Student: The target is a HigA family addiction module antidote protein from the FCB group: MARVPSNRIATHPGALLLEQIEEMGLTVNGVARDINLPATHLHEIVHERRDVSVETAIALGVYFGQTPEFWLNAQKTYELSGAEAS

The starting nanobody, numbered sequentially, is: QVQLQESGGGLVQPGGSLRLSCSASGSISSIDVRGWYRQALGKQRELVANINNSGETIYIDSVKGRFTISRDNAKNMVYLQMNSLKPEDTAVYFCNARPSPYSPKQRAKPYWGQGTQVTVSS

The predicted pose of the binder on its target:
């Protein structure tokens, strides 16, 4: 029943990604290499300066064994919370 | 709550084969993805292969066509068949299990085995 407060921004998917990478004992550079993304691209995502695109969500889902919808939903939730806060 | 135990490592010549096994015990009903990771001396851990409950598999490019991940649900086992081994495959191999991502309040932490050494040298 409780709503998310209108002035709160949902967690950026990059923060979730960084947490997962660290819990698995991996590195951002290693993941970027393995999914064929430029390391700077993935670093920008984990530092919340870049959105997770559909292509990136698919690659992350494949790499981690999750559905692409996990990453797309996190990105969409973040975007919606930012639009509502502004 | 989940304990993982690897076996099957050892010393092998280039071109040889090994089969790694990972047994799971404990509260395994919540596990969604199981996999193998490896860490070579002085390097970062990297994915080797994952398998989910639907049987879908993922491999990193450097092992595709040479390694096969499989599972036996009745025995709670996951296997990694490693063929055409190369010196670059030398590492400690870790079994991994991750709970379902459908628990949104908890990003459940992965479970790890203790690791098994694979050494490929002449």
């Amino acid at each position: 029943m409780a709503r998310v407060p209108s002035n709160r921004i949902a967690t950026h998917p990059g923060a979730l990604l960084l947490e997962q990478i660290e819990e698995m004992g991996l590195t951002v550079n290693g993941v970027a290499r393995d999914i064929n993304l430029p390391a700077t691209h993935l670093h920008e995502i984990v530092h919340e300066r870049r959105d997770v695109s559909v292509e990136t969500a698919i690659a992350l889902g494949v790499y981690f064994g999750q559905t692409p919808e996990f990453w797309l939903n996190a990105q969409k939730t973040y975007e919606l919370s930012g639009a509502e806060a502004s | 709550q989940v304990q993982l135990q690897e076996s099957g490592g050892g010393l092998v010549q280039p071109g040889g084969s090994l089969r790694l096994s990972c047994s799971a015990s404990g509260s395994i009903s919540s596990i969604d993805v199981r996999g193998w990771y490896r860490q070579a001396l002085g390097k970062q851990r990297e994915l080797v292969a994952n398998i989910n409950n639907s049987g879908e598999t993922i491999y990193i490019d450097s092992v595709k066509g040479r390694f096969t991940i499989s599972r036996d649900n009745a025995k709670n086992m996951v296997y990694l068949q490693m063929n055409s081994l190369k010196p670059e495959d030398t590492a400690v191999y870790f079994c991994n299990a991750r709970p379902s991502p459908y628990s949104p309040k908890q990003r459940a932490k992965p479970y790890w085995g203790q690791g098994t050494q694979v050494t490929v040298s002449s």

All structures and binding outcomes here are computed estimates, not measurements.

The first variant is Asn50Tyr + Asn96Glu. The nanobody's Asn50, in CDR2, hydrogen-bonds to the backbone of target Tyr63, and Asn96, in CDR3, grazes target Met24. How does recognition change?

Tutor: Predicted recognition worsens, with no reliable binding pose. Tyrosine may be too long to keep that hydrogen bond, and glutamate puts charge beside a nonpolar methionine. Either could be responsible.

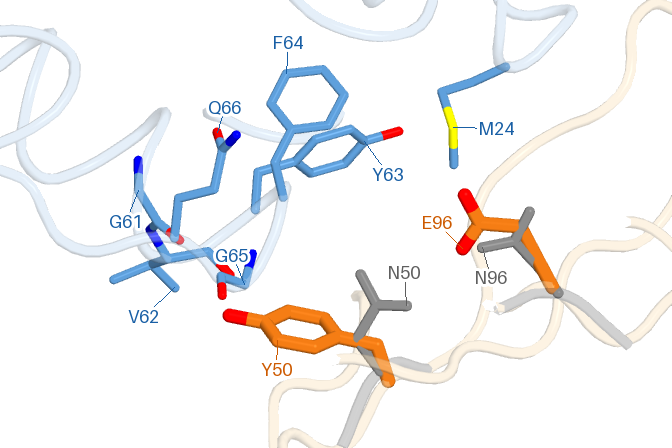
Asn50Tyr + Asn96Glu overlaid on the starting pose near target Met24 and Tyr63, with old side chains gray, new ones orange and target residues blue. These views use one predicted model apiece and draw its polar contacts as dashes; a bond that most other predictions lack is treated as absent in the text.

Student: Does Asn50Gly + Asn96Lys + Arg98Tyr + Pro101Leu damage binding? In CDR3, Arg98 lies against target Met24 and hydrogen-bonds to the Phe64 backbone, while Pro101 skims target Gln66 and Phe70.

Tutor: It does; predicted binding suffers, and the pose is uncertain. Removing the hydrogen-bonding side chains at 50 and 98 may loosen the grip.

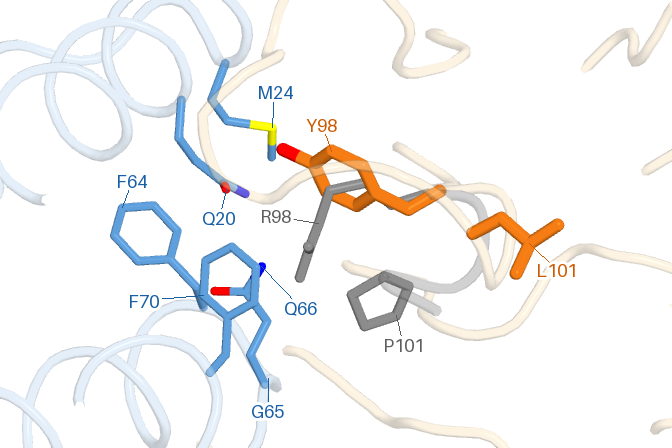
Arg98Tyr and Pro101Leu overlaid on the starting pose near target Met24, Phe64 and Phe70.

Student: Is Val33Ile + Asn96Lys + Pro101Met + Lys109Trp harmful or helpful? Val33, in CDR1, brushes target Phe64 and Gly65; Lys109, in CDR3, rests on target Glu23.

Tutor: Harmful, by prediction, with no dependable pose. Tryptophan removes a positive charge beside Glu23, though the other changes could matter as much.

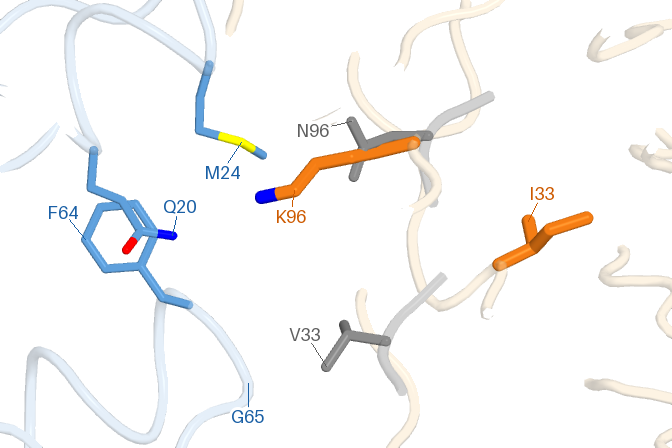
Asn96Lys and Val33Ile overlaid on the starting pose near target Met24, Phe64 and Gly65.

Student: What does Asp32Gln + Ile58Phe do? Asp32, in CDR1, has no lasting target contact; Ile58, in CDR2, sits against target Val62 and Tyr63.

Tutor: It enhances predicted binding and becomes the current lead. Phe58 keeps both partners, while Gln32 makes no steady contact. In the framework, Arg45 gains a hydrogen bond to the target's Met24 backbone, and Ile60 meets target Asp34. A broad aromatic ring plausibly covers the Val62 and Tyr63 patch better, though neither change is tested alone.

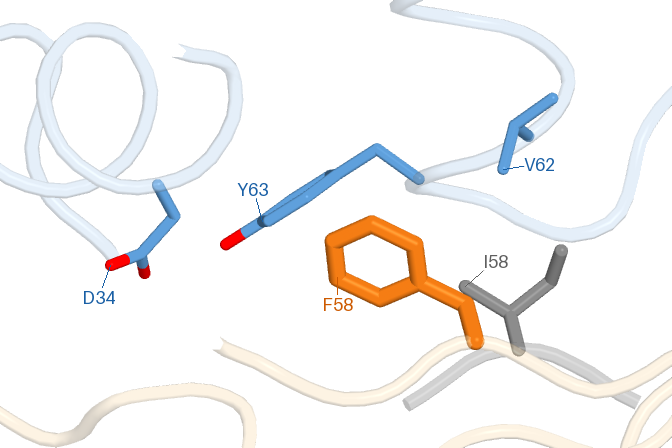
Ile58Phe beside target Asp34, Val62 and Tyr63.

Student: On that lead, does Val33Phe + Phe58Asn + Asn96Thr + Pro110Leu hurt? Val33 now rests on target Gly65, and Pro110, in CDR3, on target Glu23 and Met24.

Tutor: Yes, predicted binding falls sharply, and no convincing pose emerges. Asparagine probably suits the hydrophobic patch at 58 poorly, and larger residues at 33 and 110 may crowd existing contacts.

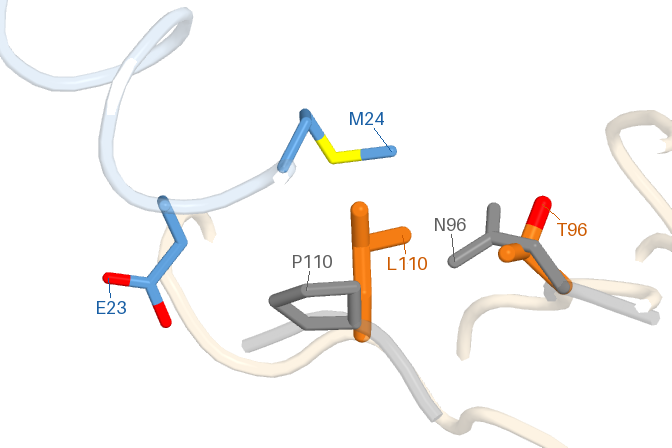
Pro110Leu and Asn96Thr overlaid on the lead's pose near target Glu23 and Met24.

Student: How does Asn96Trp + Pro101Gln alter recognition? Asn96 still just reaches target Met24, and Pro101 target Gln66 and Phe70.

Tutor: Modelled recognition worsens. Trp96 presses against Met24, but Gln101 finds no steady partner. The nanobody's Arg34 and Asn52 gain contact with target Gly65, and Phe58 with target Asp34. Meanwhile its Val33, Gln44 and Arg45 lose their hold on target Gly65, Thr27 and Met24, respectively. The bulky tryptophan may shift the interface at a net cost.

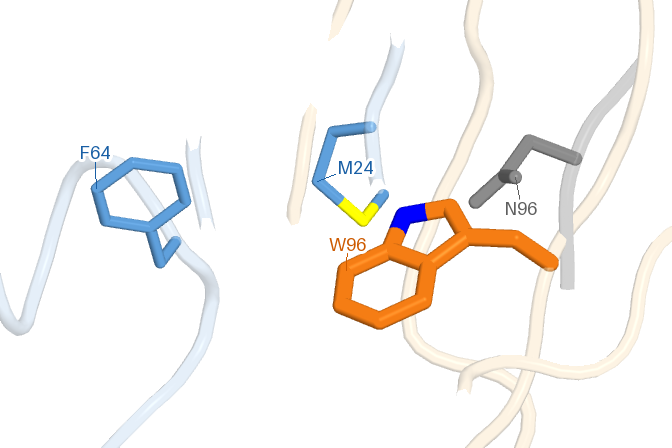
Asn96Trp beside target Met24 and Phe64.

Student: Assess whether Phe58Leu + Arg98Lys + Lys105Arg + Lys109Asp damages binding. Phe58 and Arg98 hold their earlier partners, Lys105 in CDR3 has none, and Lys109 only grazes target Glu23.

Tutor: It does, severely, in the prediction, leaving no trustworthy pose. Aspartate could repel Glu23, and leucine gives up the ring against target Tyr63.

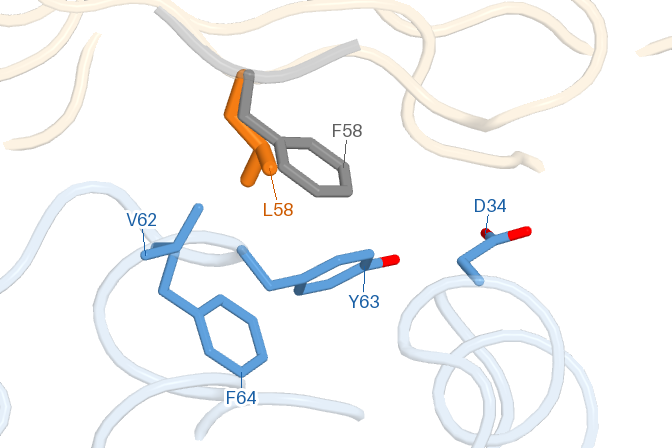
Phe58Leu overlaid on the lead's pose near target Val62 and Tyr63.

Student: Is Glu56Asn + Arg98Val + Ser100Pro + Pro101Leu harmful or helpful? Glu56 in CDR2 and Ser100 in CDR3 lack steady contacts. Arg98 touches target Met24 and Phe64, and Pro101 skims target Gln66 and Phe70.

Tutor: Helpful, according to the prediction, and this becomes the current lead. Val98 keeps Met24 but gives up the Phe64 hydrogen bond. Leu101 nestles against Gln66 and Phe70, and the backbones of Leu101 and Pro99 both hydrogen-bond to Gln66. Pro100 brushes that glutamine, while Asn56 stays unengaged. The nanobody's Val33 also reaches Gln66 and its Asn52 bonds to the target's Gly65 backbone, although Tyr102 eases off Phe70.

Unlike proline, leucine has a backbone NH to donate, and Pro100 may stiffen the loop favorably. Pro101Leu also appears in an earlier losing variant, so any benefit seems to depend on its companions.

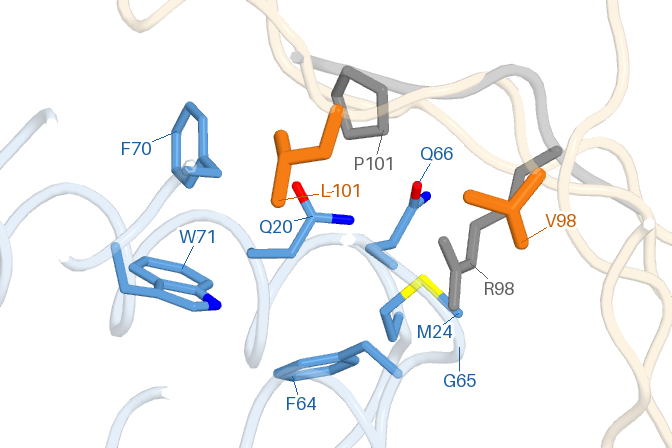
Pro101Leu and Arg98Val beside target Met24, Phe64, Gln66 and Phe70.

Student: Explain what Pro99Gln + Leu101Trp + Pro104Ile + Lys109Leu does to this lead. All lie in CDR3: Pro99 and Leu101 hold target Gln66, Pro104 leans on target Leu16, and Lys109 on target Glu23.

Tutor: It greatly impairs predicted binding. Trp101 lies against target Gln20 and Phe70 but abandons Gln66, and the other new residues make no steady contacts. The nanobody's Val33 loses Gln66 too, and Ala108 loses its backbone hydrogen bond to Gln20. Replacing prolines while adding bulk probably reshapes the loop.

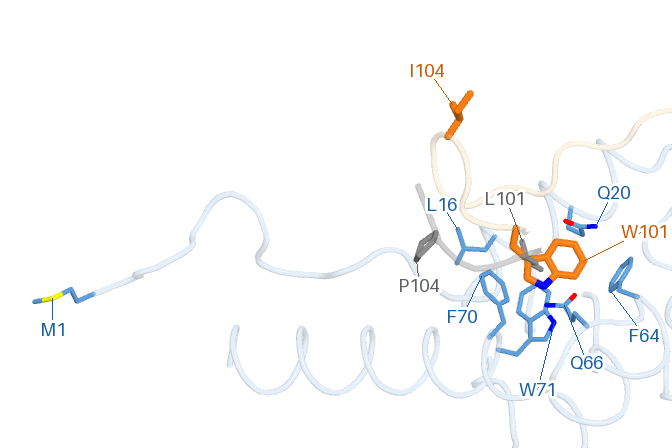
Leu101Trp and Pro104Ile near target Leu16, Gln20, Gln66 and Phe70.

Student: Does Leu101Val + Pro110Met hurt? Leu101 covers target Gln66 and Phe70, and Pro110 target Glu23 and Met24.

Tutor: Yes, computed binding is much weaker, without a credible pose. Valine may be too short to reach Phe70 well, while methionine lacks proline's rigidity.

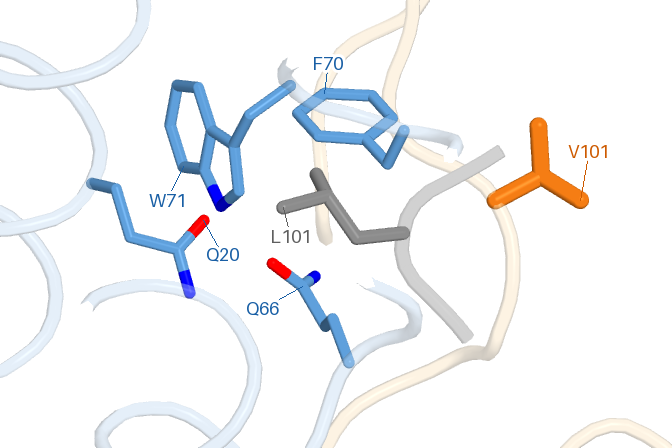
Leu101Val near target Gln66 and Phe70.

Student: How does Phe58Leu + Pro104Ile affect recognition? Phe58 contacts target Val62 and Tyr63, and Pro104 target Leu16.

Tutor: Predicted recognition worsens greatly, and the pose is unresolved. Both replacements are hydrophobic, which suggests that shape matters as well as greasiness at one or both sites.

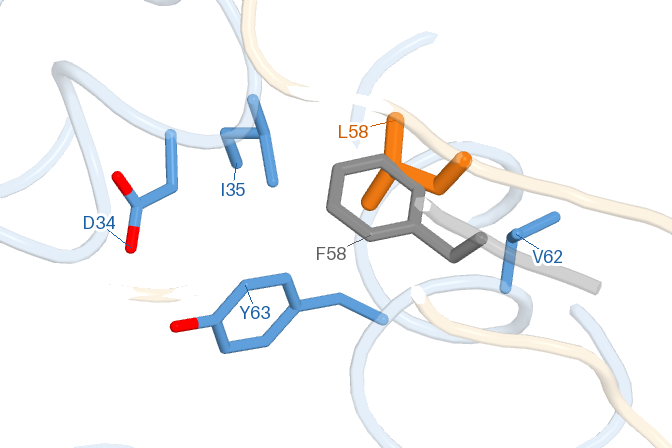
Phe58Leu near target Val62 and Tyr63.

Student: Does Val33Thr + Phe58Leu + Leu101Ile + Ala108Pro damage binding? Val33 and Leu101 both meet target Gln66, Phe58 meets target Tyr63, and Ala108's backbone bonds to target Gln20.

Tutor: It does; modelled binding suffers badly, with no settled pose. Proline could disrupt the backbone bond to Gln20, but the other changes also disturb contact positions.

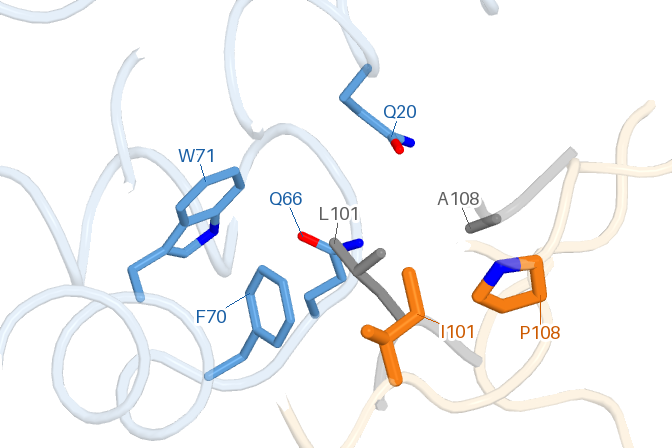
Leu101Ile and Ala108Pro near target Gln20, Gln66 and Phe70.

Student: Is Asn50Gln + Tyr102Phe harmful or helpful? Asn50 bonds to the target's Tyr63 backbone; Tyr102, in CDR3, only brushes target Phe70.

Tutor: Very harmful, as predicted here, and no reliable pose remains. Glutamine keeps the amide, but its extra length may misplace it. The lost tyrosine hydroxyl could also matter.

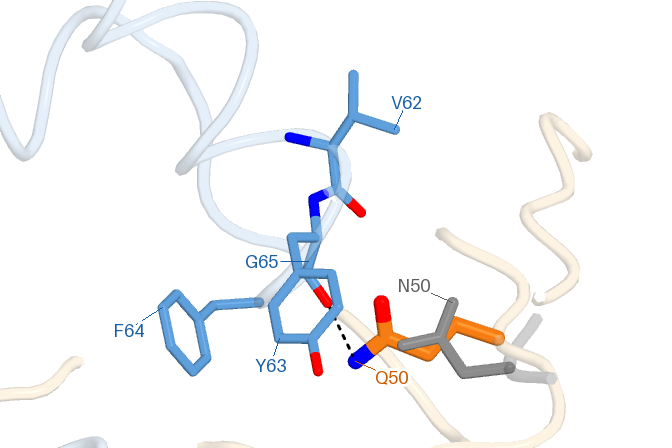
Asn50Gln near target Tyr63 and Phe64.

Student: What does Val33Ile + Phe58Leu + Pro104Arg + Ala108Gly do? The old residues touch target Gly65 and Gln66, Val62 and Tyr63, Leu16, and Gln20, respectively.

Tutor: It strongly impairs predicted binding and leaves the pose in doubt. Besides the lost ring at 58, arginine puts charge beside nonpolar Leu16, and glycine may slacken CDR3.

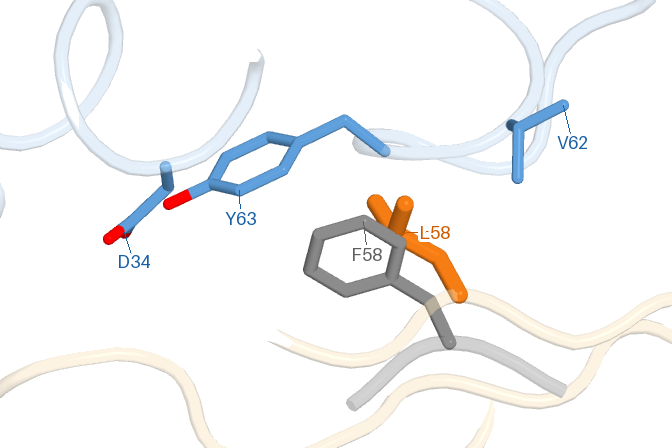
Phe58Leu near target Asp34, Val62 and Tyr63.

Student: Does Phe58Pro + Arg107His hurt? Phe58 lies against target Val62 and Tyr63; Arg107, in CDR3, forms a salt bridge with target Glu19.

Tutor: Yes, expected binding drops steeply, with no convincing pose. Histidine, shorter and mostly uncharged, is unlikely to keep the bridge, and proline may distort the backbone at 58.

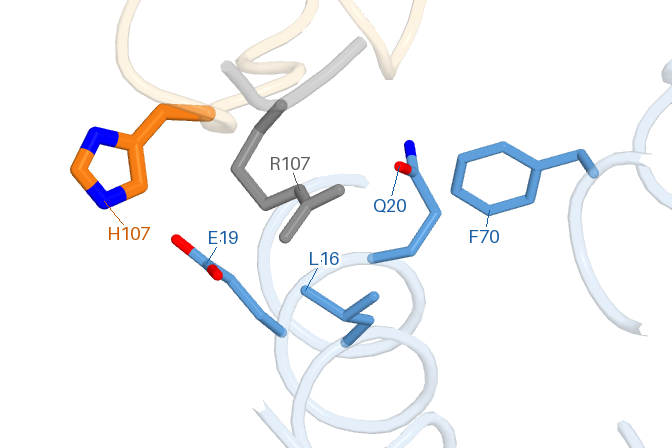
Arg107His near target Leu16, Glu19 and Gln20.

Student: How does Asn50Asp + Arg107Lys alter recognition? Asn50 bonds to the target's Tyr63 backbone, and Arg107 pairs with target Glu19.

Tutor: Predicted recognition is far worse, again without a dependable pose. Aspartate cannot donate a hydrogen bond as asparagine does, and lysine keeps the charge but lacks arginine's broad, flat tip. Either loss might explain it.

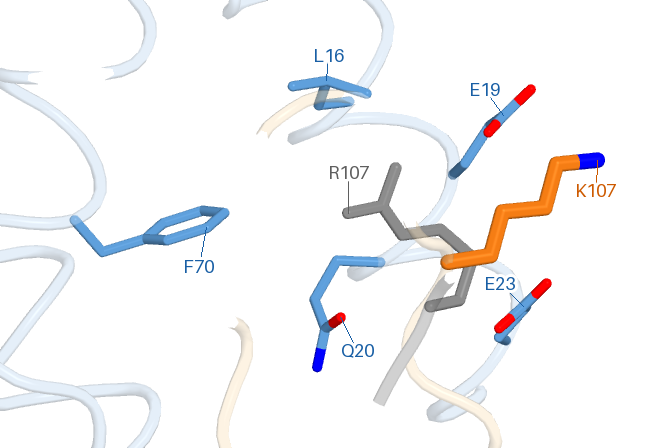
Arg107Lys near target Glu19, Gln20 and Glu23.

Student: Which design is best overall?

Tutor: The one carrying Asp32Gln + Glu56Asn + Ile58Phe + Arg98Val + Ser100Pro + Pro101Leu. Its predicted binding is far better than the start's, with moderate confidence in the interface.

Its sequence is: QVQLQESGGGLVQPGGSLRLSCSASGSISSIQVRGWYRQALGKQRELVANINNSGNTFYIDSVKGRFTISRDNAKNMVYLQMNSLKPEDTAVYFCNAVPPLYSPKQRAKPYWGQGTQVTVSS

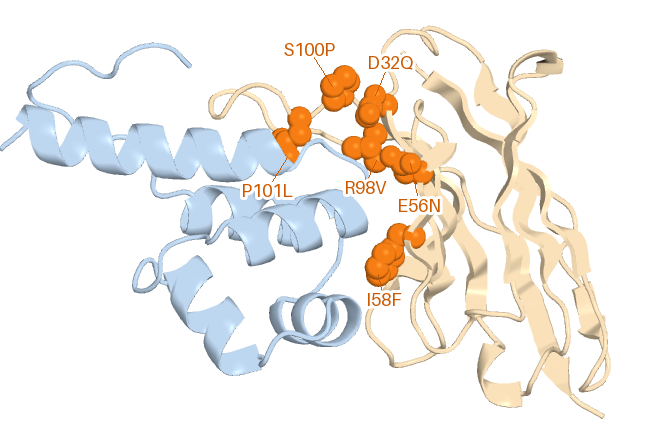
The final complex, with the target pale blue, the nanobody pale orange and the changed side chains as orange spheres.

Student: What does this target want from a binder?

Tutor: The predictions favor nonpolar cover on its helices. The nanobody's Tyr37, Val98, Pro110 and Trp112 surround target Met24; Phe58 covers target Val62 and Tyr63, with Leu47 also on Tyr63; and Leu101 and Pro104 meet target Phe70 and Leu16.

They also favor well-placed polar partners: short amides at 50 and 52 for the target's Tyr63 and Gly65 backbone, CDR3 backbone bonds to target Gln66 and Gln20, and salt bridges from Arg107 to target Glu19 and Glu46 to target Arg33.

Avoid replacing Asn50, Phe58, Leu101, Arg107 or the contacting CDR3 prolines, even with similar residues, and be wary of bulk or charge at 96. Because every variant combines changes, these preferences are inferences about each position.